# A minibinder for Pseudomonas acyl-homoserine-lactone synthase

A phenylalanine on a helix, close to a strand whose backbone was available for pairing, marked this site on Pseudomonas acyl-homoserine-lactone synthase, an enzyme that makes quorum-sensing signals. The starting binder had 77 residues. All structures here were models, and every verdict on binding was predicted from them rather than measured.

Target sequence: MIQDLGRFRDRIFIGRLKWSIGDTQENAGVELDQFDVPNTSYVIARDASGNIVGCTRLLPTVKPFLMGDIFPELCAEGVPRNQHTWEISRGAALNINNGRLAAELFDLSLRFALAQGAINVVAVVTCSLERYFKLRGFDCVRLGTAVNYGRDLLVALSFSTEQFYSSRLRLDNS

Starting binder: MSDDITIIIFRWLKLPDGFSVIVEFEWNFNRGTVRVRVRRSRDRDGRRSSSSFEVTGRAKSKDELLEYIRDFFDLLL

The two are predicted to dock like this:
Amino acid sequence: MIQDLGRFRDRIFIGRLKWSIGDTQENAGVELDQFDVPNTSYVIARDASGNIVGCTRLLPTVKPFLMGDIFPELCAEGVPRNQHTWEISRGAALNINNGRLAAELFDLSLRFALAQGAINVVAVVTCSLERYFKLRGFDCVRLGTAVNYGRDLLVALSFSTEQFYSSRLRLDNS
Amino acid sequence: MSDDITIIIFRWLKLPDGFSVIVEFEWNFNRGTVRVRVRRSRDRDGRRSSSSFEVTGRAKSKDELLEYIRDFFDLLL
Repeated sequence: MIQDLGRFRDRIFIGRLKWSIGDTQENAGVELDQFDVPNTSYVIARDASGNIVGCTRLLPTVKPFLMGDIFPELCAEGVPRNQHTWEISRGAALNINNGRLAAELFDLSLRFALAQGAINVVAVVTCSLERYFKLRGFDCVRLGTAVNYGRDLLVALSFSTEQFYSSRLRLDNS
Repeated sequence: MSDDITIIIFRWLKLPDGFSVIVEFEWNFNRGTVRVRVRRSRDRDGRRSSSSFEVTGRAKSKDELLEYIRDFFDLLL
């Protein structure tokens, strides 16, 4: 599983790996970084042939995470580190299901984070991906200004899990 | 969710003895089934004998899937 995920990520992110975004290991055709370690969670989509067609990665912010360790400058009021904040990173999806697969994986990932006790979920995204999520009705705010990293304009977002509180996923305070 | 898509929620846990536990939840939306596989693996070799087990549960929605996962981890941890 993890090697197949690394190969999928390599196909999606190869053009975006020309700037340093972490401790990327050189393995022919496999994209994994320093955050692909124990306590990491993944949401993966496979087609009928068993090929990975989409993924997300979830990290608790009380452990090392991409935004906090690599992009702290994107957070105008400090890096969000607490037991009620999780990070989504390495989100990718093939353009299938009328372009809705990415939104469906993100929705499921937010629901998973809520089930783990998250009130907020943070992510470093391009401004294009921010627009994509807002058009799909995701509730988010910027944590700072967008910053240019070569050809990518990146921004830190915080997504509230509040829109899912009417579901049975919300942790009881027991 | 699109027809012909299978969702896998995959979590990697570290034990105090340095071994990893890998938990996979494979969800078939159309059948409303979730297959859970738990595998203990070594940190380095990956080819040594490992313990594993598999159980099957029911989940007819995203919410039921993630509730099943939460309840499973409450039992395990």

The binder's first strand formed backbone hydrogen bonds with target N39, Y42, I44 and R46. Its helix lay against target L108, R111 and the phenylalanine, F112. Each design below added mutations to the incumbent, the best binder up to that point, and was compared with it.

## The paired strand

The first design combined I5W and I9V. Binder I5, in the loop before the strand, had rested on target D47, and binder I9 on target V43 and F112. After these mutations, the predicted affinity was lower, and the starting binder stayed. The tryptophan reached target A45, I96, N97 and L101, but the shorter valine kept only F112, and binder I7 left target L108. The new loop contacts may not have repaid the thinner packing along the strand.

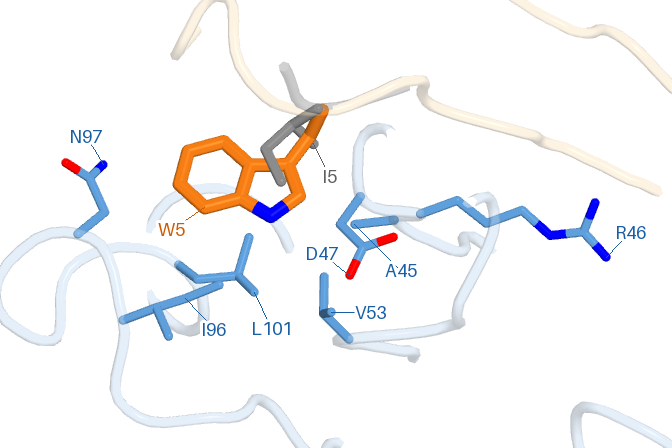
Binder I5W near target A45, D47, I96, N97 and L101, with the old side chain gray, the new one orange and target residues blue. In every panel, a dashed line is a polar contact in that particular model; a bond that most other predictions lack is treated as absent in the text.

Next came F10L with R11W. Binder F10 had packed on target M1 and Y42, while binder R11 only grazed target T40, S41 and Q116. The computed binding call was essentially no change, and neither mutation was kept. Leucine preserved the packing and the backbone bond to Y42, and tryptophan merely brushed T40 and S41. This suggested that position 10 could do without a ring.

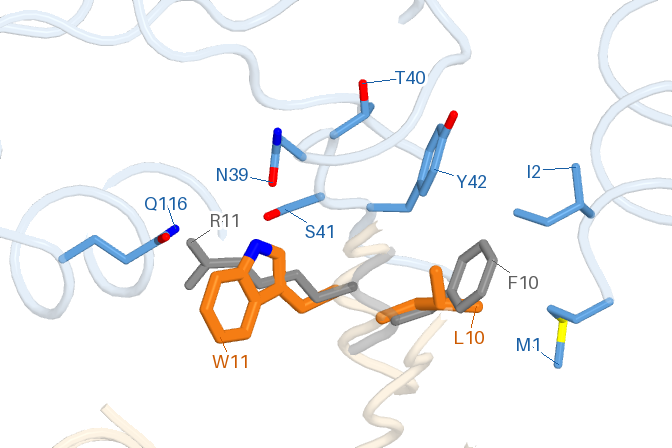
Binder F10L and R11W beside target M1, T40, S41, Y42 and Q116.

T6R and F10Y changed the same phenylalanine and a threonine whose backbone bonded to target R46. Engineered into the incumbent, they tightened predicted binding, and both were carried forward. Arginine kept the backbone bond, while tyrosine added target I2 to M1 and Y42. Its longer reach may have helped, but the two mutations were not tested apart.

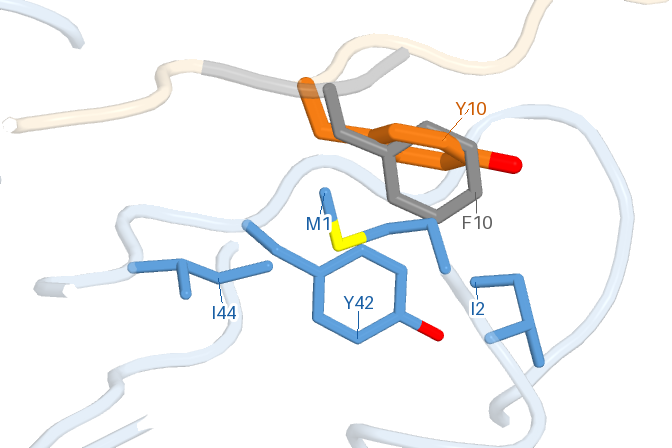
Binder F10Y among target M1, I2, Y42 and I44.

## The helix and its charged partners

K62M replaced a lysine on the binder helix that formed salt bridges with target E104 and D107 and lay against L108 and R111. With methionine there, engagement was expected to be impaired, and the lysine was retained. The new side chain still packed on L108 and R111 but could form no salt bridge. Lysine probably suited this spot because it offered both a hydrocarbon stem for packing and a positive tip for the acidic residues.

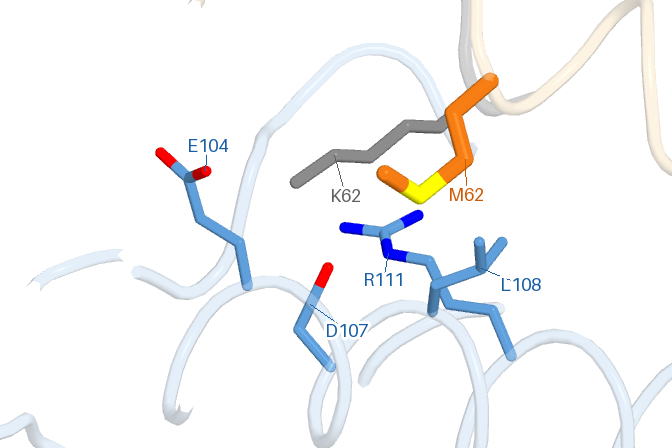
Binder K62M facing target E104, D107, L108 and R111.

The following design paired Y10W with D63L. Binder Y10 had touched target M1, I2 and Y42, and binder D63 had formed a salt bridge with target R111. Relative to the incumbent, the pair weakened the modelled association and was dropped. Tryptophan lost I2 despite its size, and leucine found no lasting partner. The missing charge pair was a plausible cause, though the larger ring could have shared the blame.

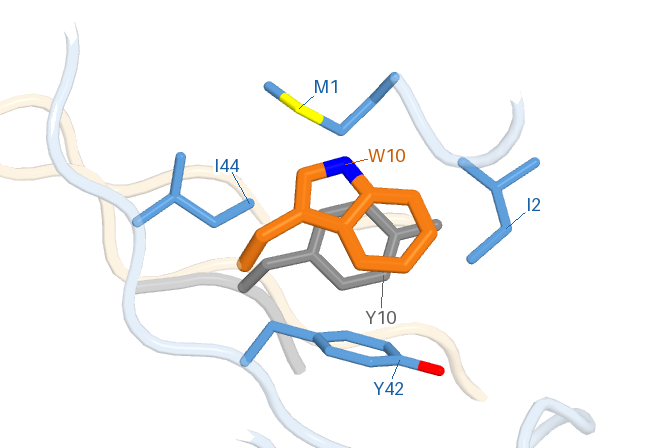
Binder Y10W with target M1, I2, Y42 and I44.

## The binder's N-terminus and the strand's far end

M1F and L13Q were made together. The binder's own M1 had packed on target E104, and its L13 had skimmed target N39. This variant was predicted to perform worse than the incumbent and was set aside. Phenylalanine added target L101, and glutamine remained as peripheral as leucine. Elsewhere, binder W12 lost a backbone bond to target T40, and binder I7 and I69 left target L108 and F112, respectively.

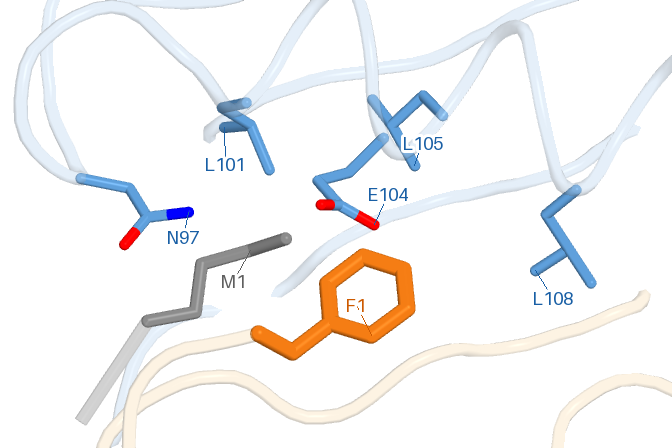
Binder M1F near target N97, L101, E104, L105 and L108.

M1F was then tried alone, again replacing the methionine that lay on target E104. After this mutation, the computed affinity was lower, so methionine stayed. The ring again reached L101, the same I7 and I69 contacts disappeared, and binder R11 lost a hydrogen bond to target Q116. M1F was thus unfavorable without L13Q, perhaps because accommodating a rigid ring shifted the binder.

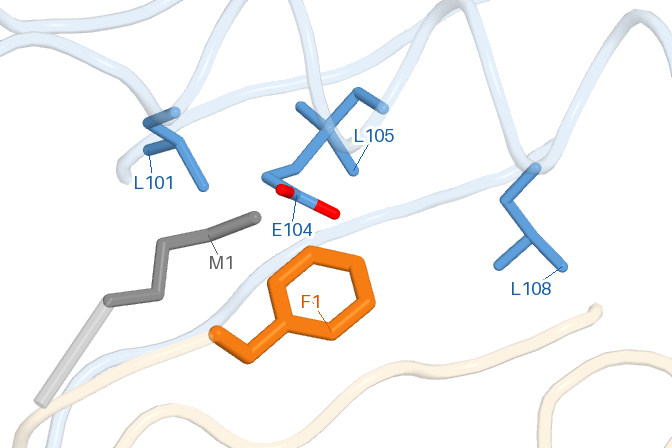
Binder M1F beside target L101, E104, L105 and L108, with the old binder superimposed on the new pose.

## Where helix and sheet met the target

R70K altered a binder helix residue that rested on target A115. The predicted binding call was about no change, and arginine was retained. Lysine made the same contact, presumably because either long side chain could cover a small alanine.

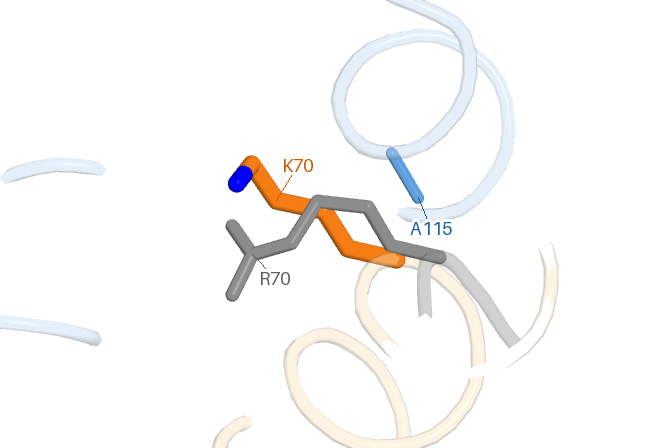
Binder R70K next to target A115.

I8L and I69V were combined next. Binder I8 had bonded to the backbone of target I44 and packed on R46, while binder I69 had touched target F112. Introduced into the incumbent, they loosened modelled binding and were discarded. Leucine kept the backbone bond but lost R46, and valine scarcely reached F112. Both changes reduced packing, and leucine also favors strands less than isoleucine does, so either could have been responsible.

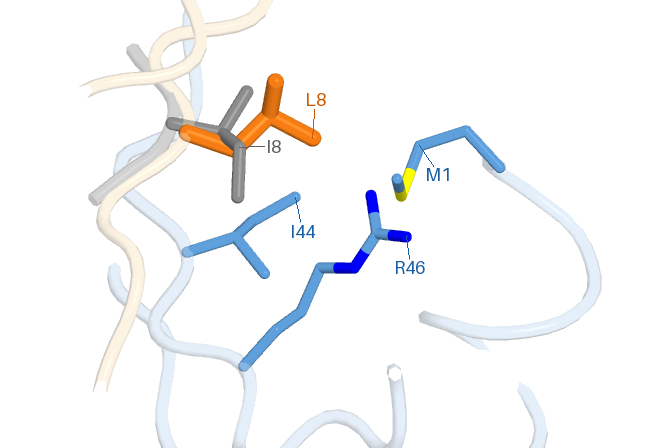
Binder I8L with target M1, I44 and R46.

E24P fell in the binder's second strand, where glutamate had only glanced off target M1. With proline in place, engagement was expected to suffer, and the mutation was dropped. Proline had no steady target contact, and binder I7, I9 and I69 lost packing on target L108, V43 and F112, respectively. Because proline lacks a backbone NH, it may have disturbed the binder's own sheet.

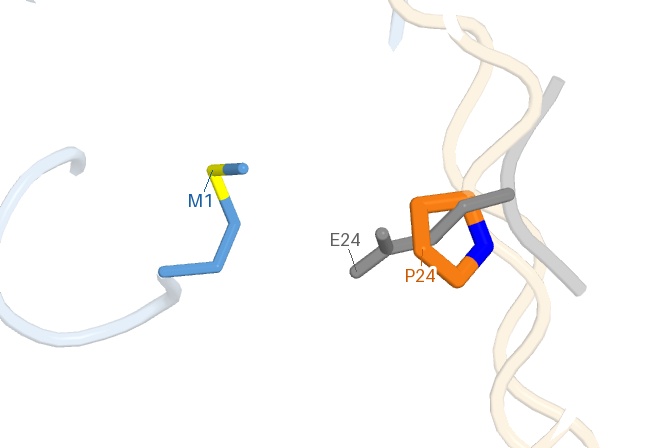
Binder E24P near target M1.

Another design joined Y10H to L66I. Binder Y10 had covered target M1, I2 and Y42, and binder L66 had met target R111 and A115. Relative to the incumbent, the pair left the predicted association about the same and was not adopted. Histidine held only Y42, whereas isoleucine added target F112. A loss on the strand may have offset a gain on the helix, or both may have mattered little.

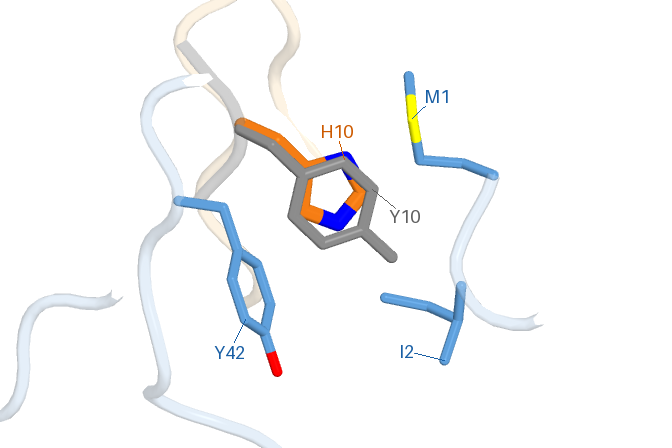
Binder Y10H beside target M1, I2 and Y42.

## The rim of the interface

F73M replaced a binder helix residue that lightly touched target Q116. This variant was predicted to outperform the incumbent and took its place. Methionine itself made no steady target contact. Binder L66 gained target L108 and L169, and binder W12 gained target D36, but the I7, I9 and I69 contacts lost with E24P vanished here too. Those losses were therefore a poor guide to outcome. A flexible side chain may have let the helix settle differently, though the contacts did not establish why it helped.

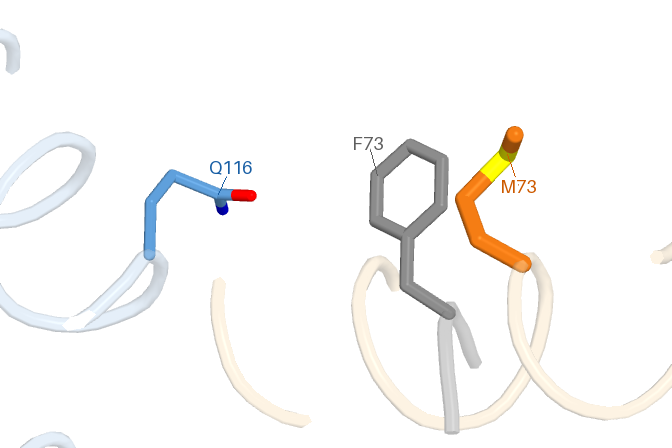
Binder F73M near target Q116.

L13F changed the binder leucine that skirted target N39. After this mutation, the predicted affinity was about the same, and leucine stayed. The ring only brushed target P38 and N39, apparently too far out for its extra bulk to count.

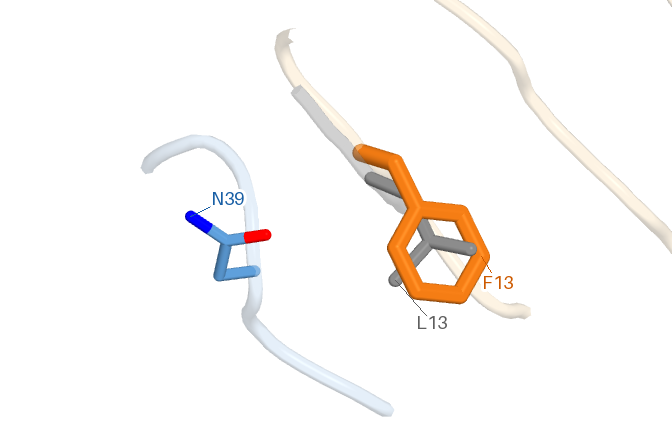
Binder L13F beside target N39.

E24Y returned to the binder glutamate at the fringe of target M1. The computed binding call was a loss, so glutamate was kept. Tyrosine did pack on M1, but binder W12 lost its contact with target D36 and its backbone bond to T40. Both replacements at position 24 were thus unfavorable, possibly because each, in its own way, unsettled the interface strand.

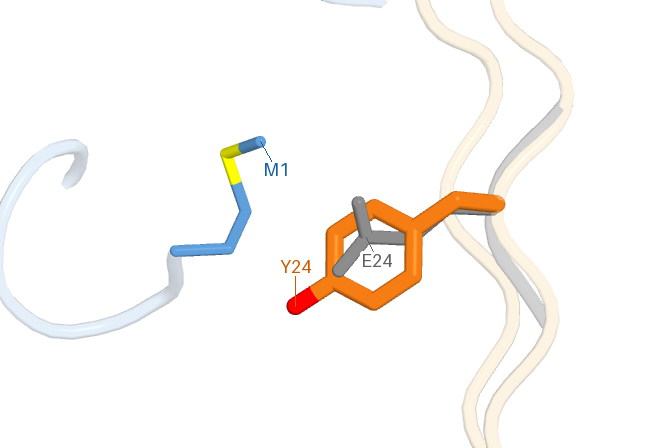
Binder E24Y next to target M1.

## Side chains along the strand and its flanking loop

I7A was combined with R11H. Binder I7 had packed on target A45, and binder R11 had hydrogen-bonded to target S41 while lying on F112. Built into the incumbent, the mutations loosened predicted binding and were not kept. Histidine preserved both of the arginine's contacts, but alanine lost A45 and only grazed target I44 and L108. Binder L66 also left target L108 and L169. The truncation at position 7 was the likelier cause, although it was not isolated.

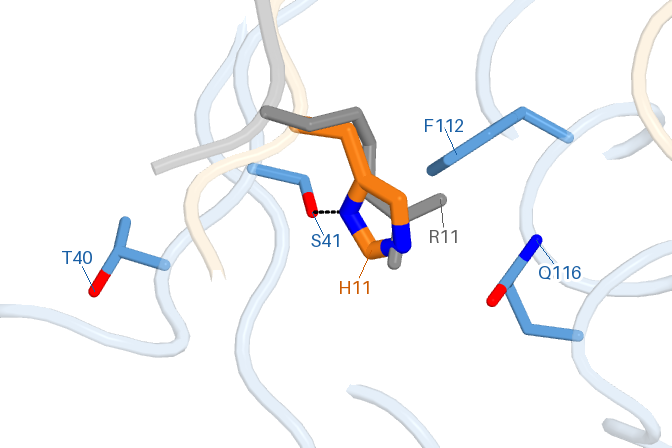
Binder R11H among target T40, S41, F112 and Q116.

Y10F and W12F changed two aromatic residues at once. Binder Y10 had touched target M1, I2 and Y42. Binder W12 had spread over target I2, D36, V37 and P38, with backbone bonds to N39 and T40. With both mutations, engagement was expected to be impaired, and the incumbent stood. F10 lost I2, while F12 kept only P38 and the N39 bond. The larger loss of contact at position 12 suggested that a single ring could not span this target loop.

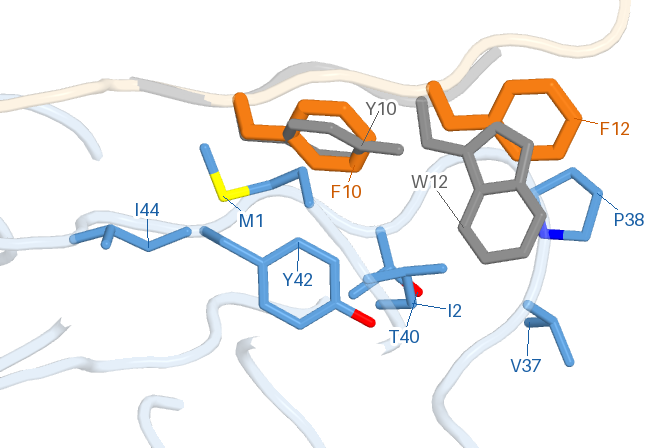
Binder Y10F and W12F with target M1, I2, V37, P38, T40 and Y42.

D4G came with Y10L. Binder D4 had packed on target A48 and bonded to its backbone, and binder Y10 still lay on target M1, I2 and Y42. Relative to the incumbent, the pair strengthened the modelled association, and both were carried forward. Glycine kept just the backbone bond, and leucine gave up I2, so added contacts did not explain the gain. Glycine may have eased the loop's geometry or usefully removed a negative charge near target D47, but neither mutation could be credited alone.

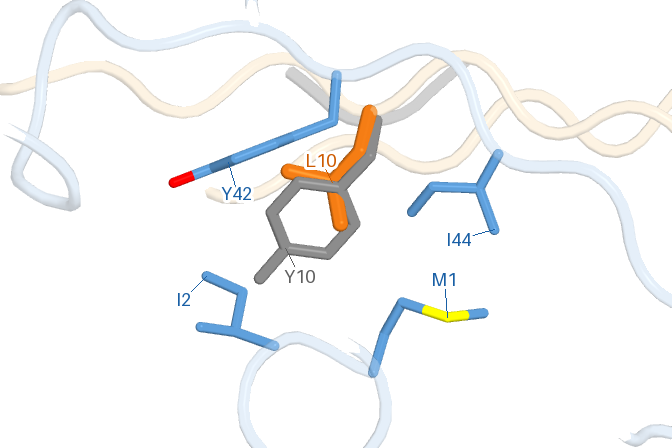
Binder Y10L beside target M1, I2, Y42 and I44.

W12E and L66A altered both strand and helix. Binder W12 had covered target I2 and the loop from D36 to P38, and binder L66 had packed on target R111, F112 and L169. This variant was predicted to perform far worse than the incumbent and was rejected. Glutamate retained only P38 and the backbone bond to N39, and alanine only R111. Stripping nonpolar surface from two separate patches probably explained the size of the loss, perhaps compounded by placing an acid near target D36.

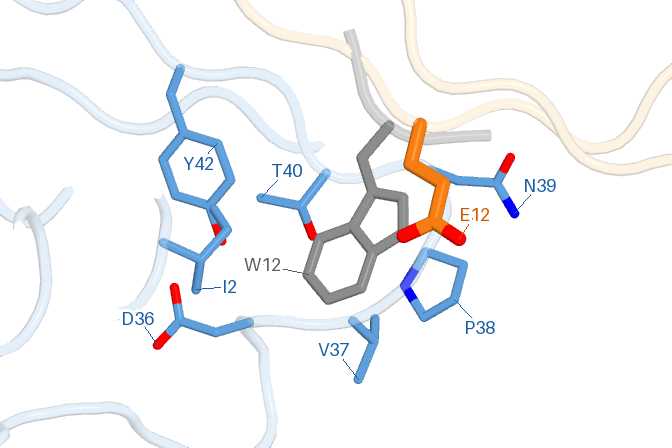
Binder W12E among target I2, D36, V37, P38, N39, T40 and Y42.

## The resulting complex

The best design carried D4G, T6R, F10L and F73M, with position 10 having passed through tyrosine. It was predicted to bind far better than the starting binder, and its interface was modelled with confidence.

Final binder: MSDGIRIIILRWLKLPDGFSVIVEFEWNFNRGTVRVRVRRSRDRDGRRSSSSFEVTGRAKSKDELLEYIRDFMDLLL

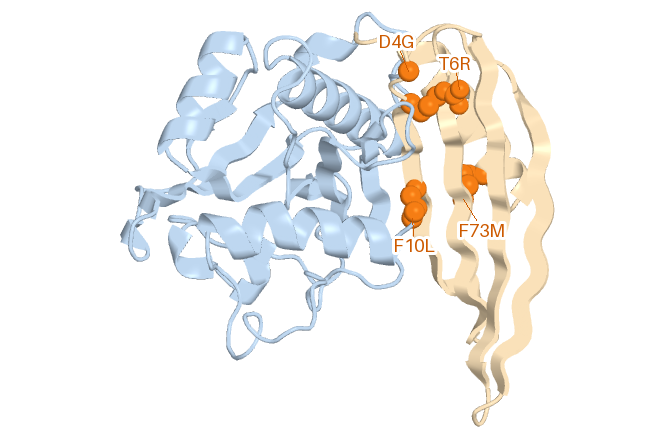
The whole final complex, with the target pale blue, the binder pale orange and side chains that differ from the start shown as orange spheres.

## What the target wants from a binder

The predictions favored an intact binder strand, with positions 4, 6, 8, 10 and 12 bonding to the target backbone between N39 and A48. They favored isoleucines at 7, 8 and 9 for packing on target I44, A45, R46, L108 and F112, and tryptophan at 12 to cover I2, D36, V37 and P38. Position 10 accepted several side chains against target Y42, and leucine sufficed. These preferences were inferred from paired mutations.

On the binder helix, the predictions favored lysine at 62 beside target D107, most clearly because it was tested alone. Paired mutations also pointed to an acid at 63 for target R111 and a bulky aliphatic residue at 66 against R111 and F112. Methionine was preferred to phenylalanine at 73, while positions 13 and 70 tolerated conservative swaps.

The models argued against removing the helix's charge pairs, shrinking the central hydrophobic side chains, or placing phenylalanine at binder position 1 or proline or tyrosine at 24. Extra contacts at the rim did not by themselves improve predicted binding.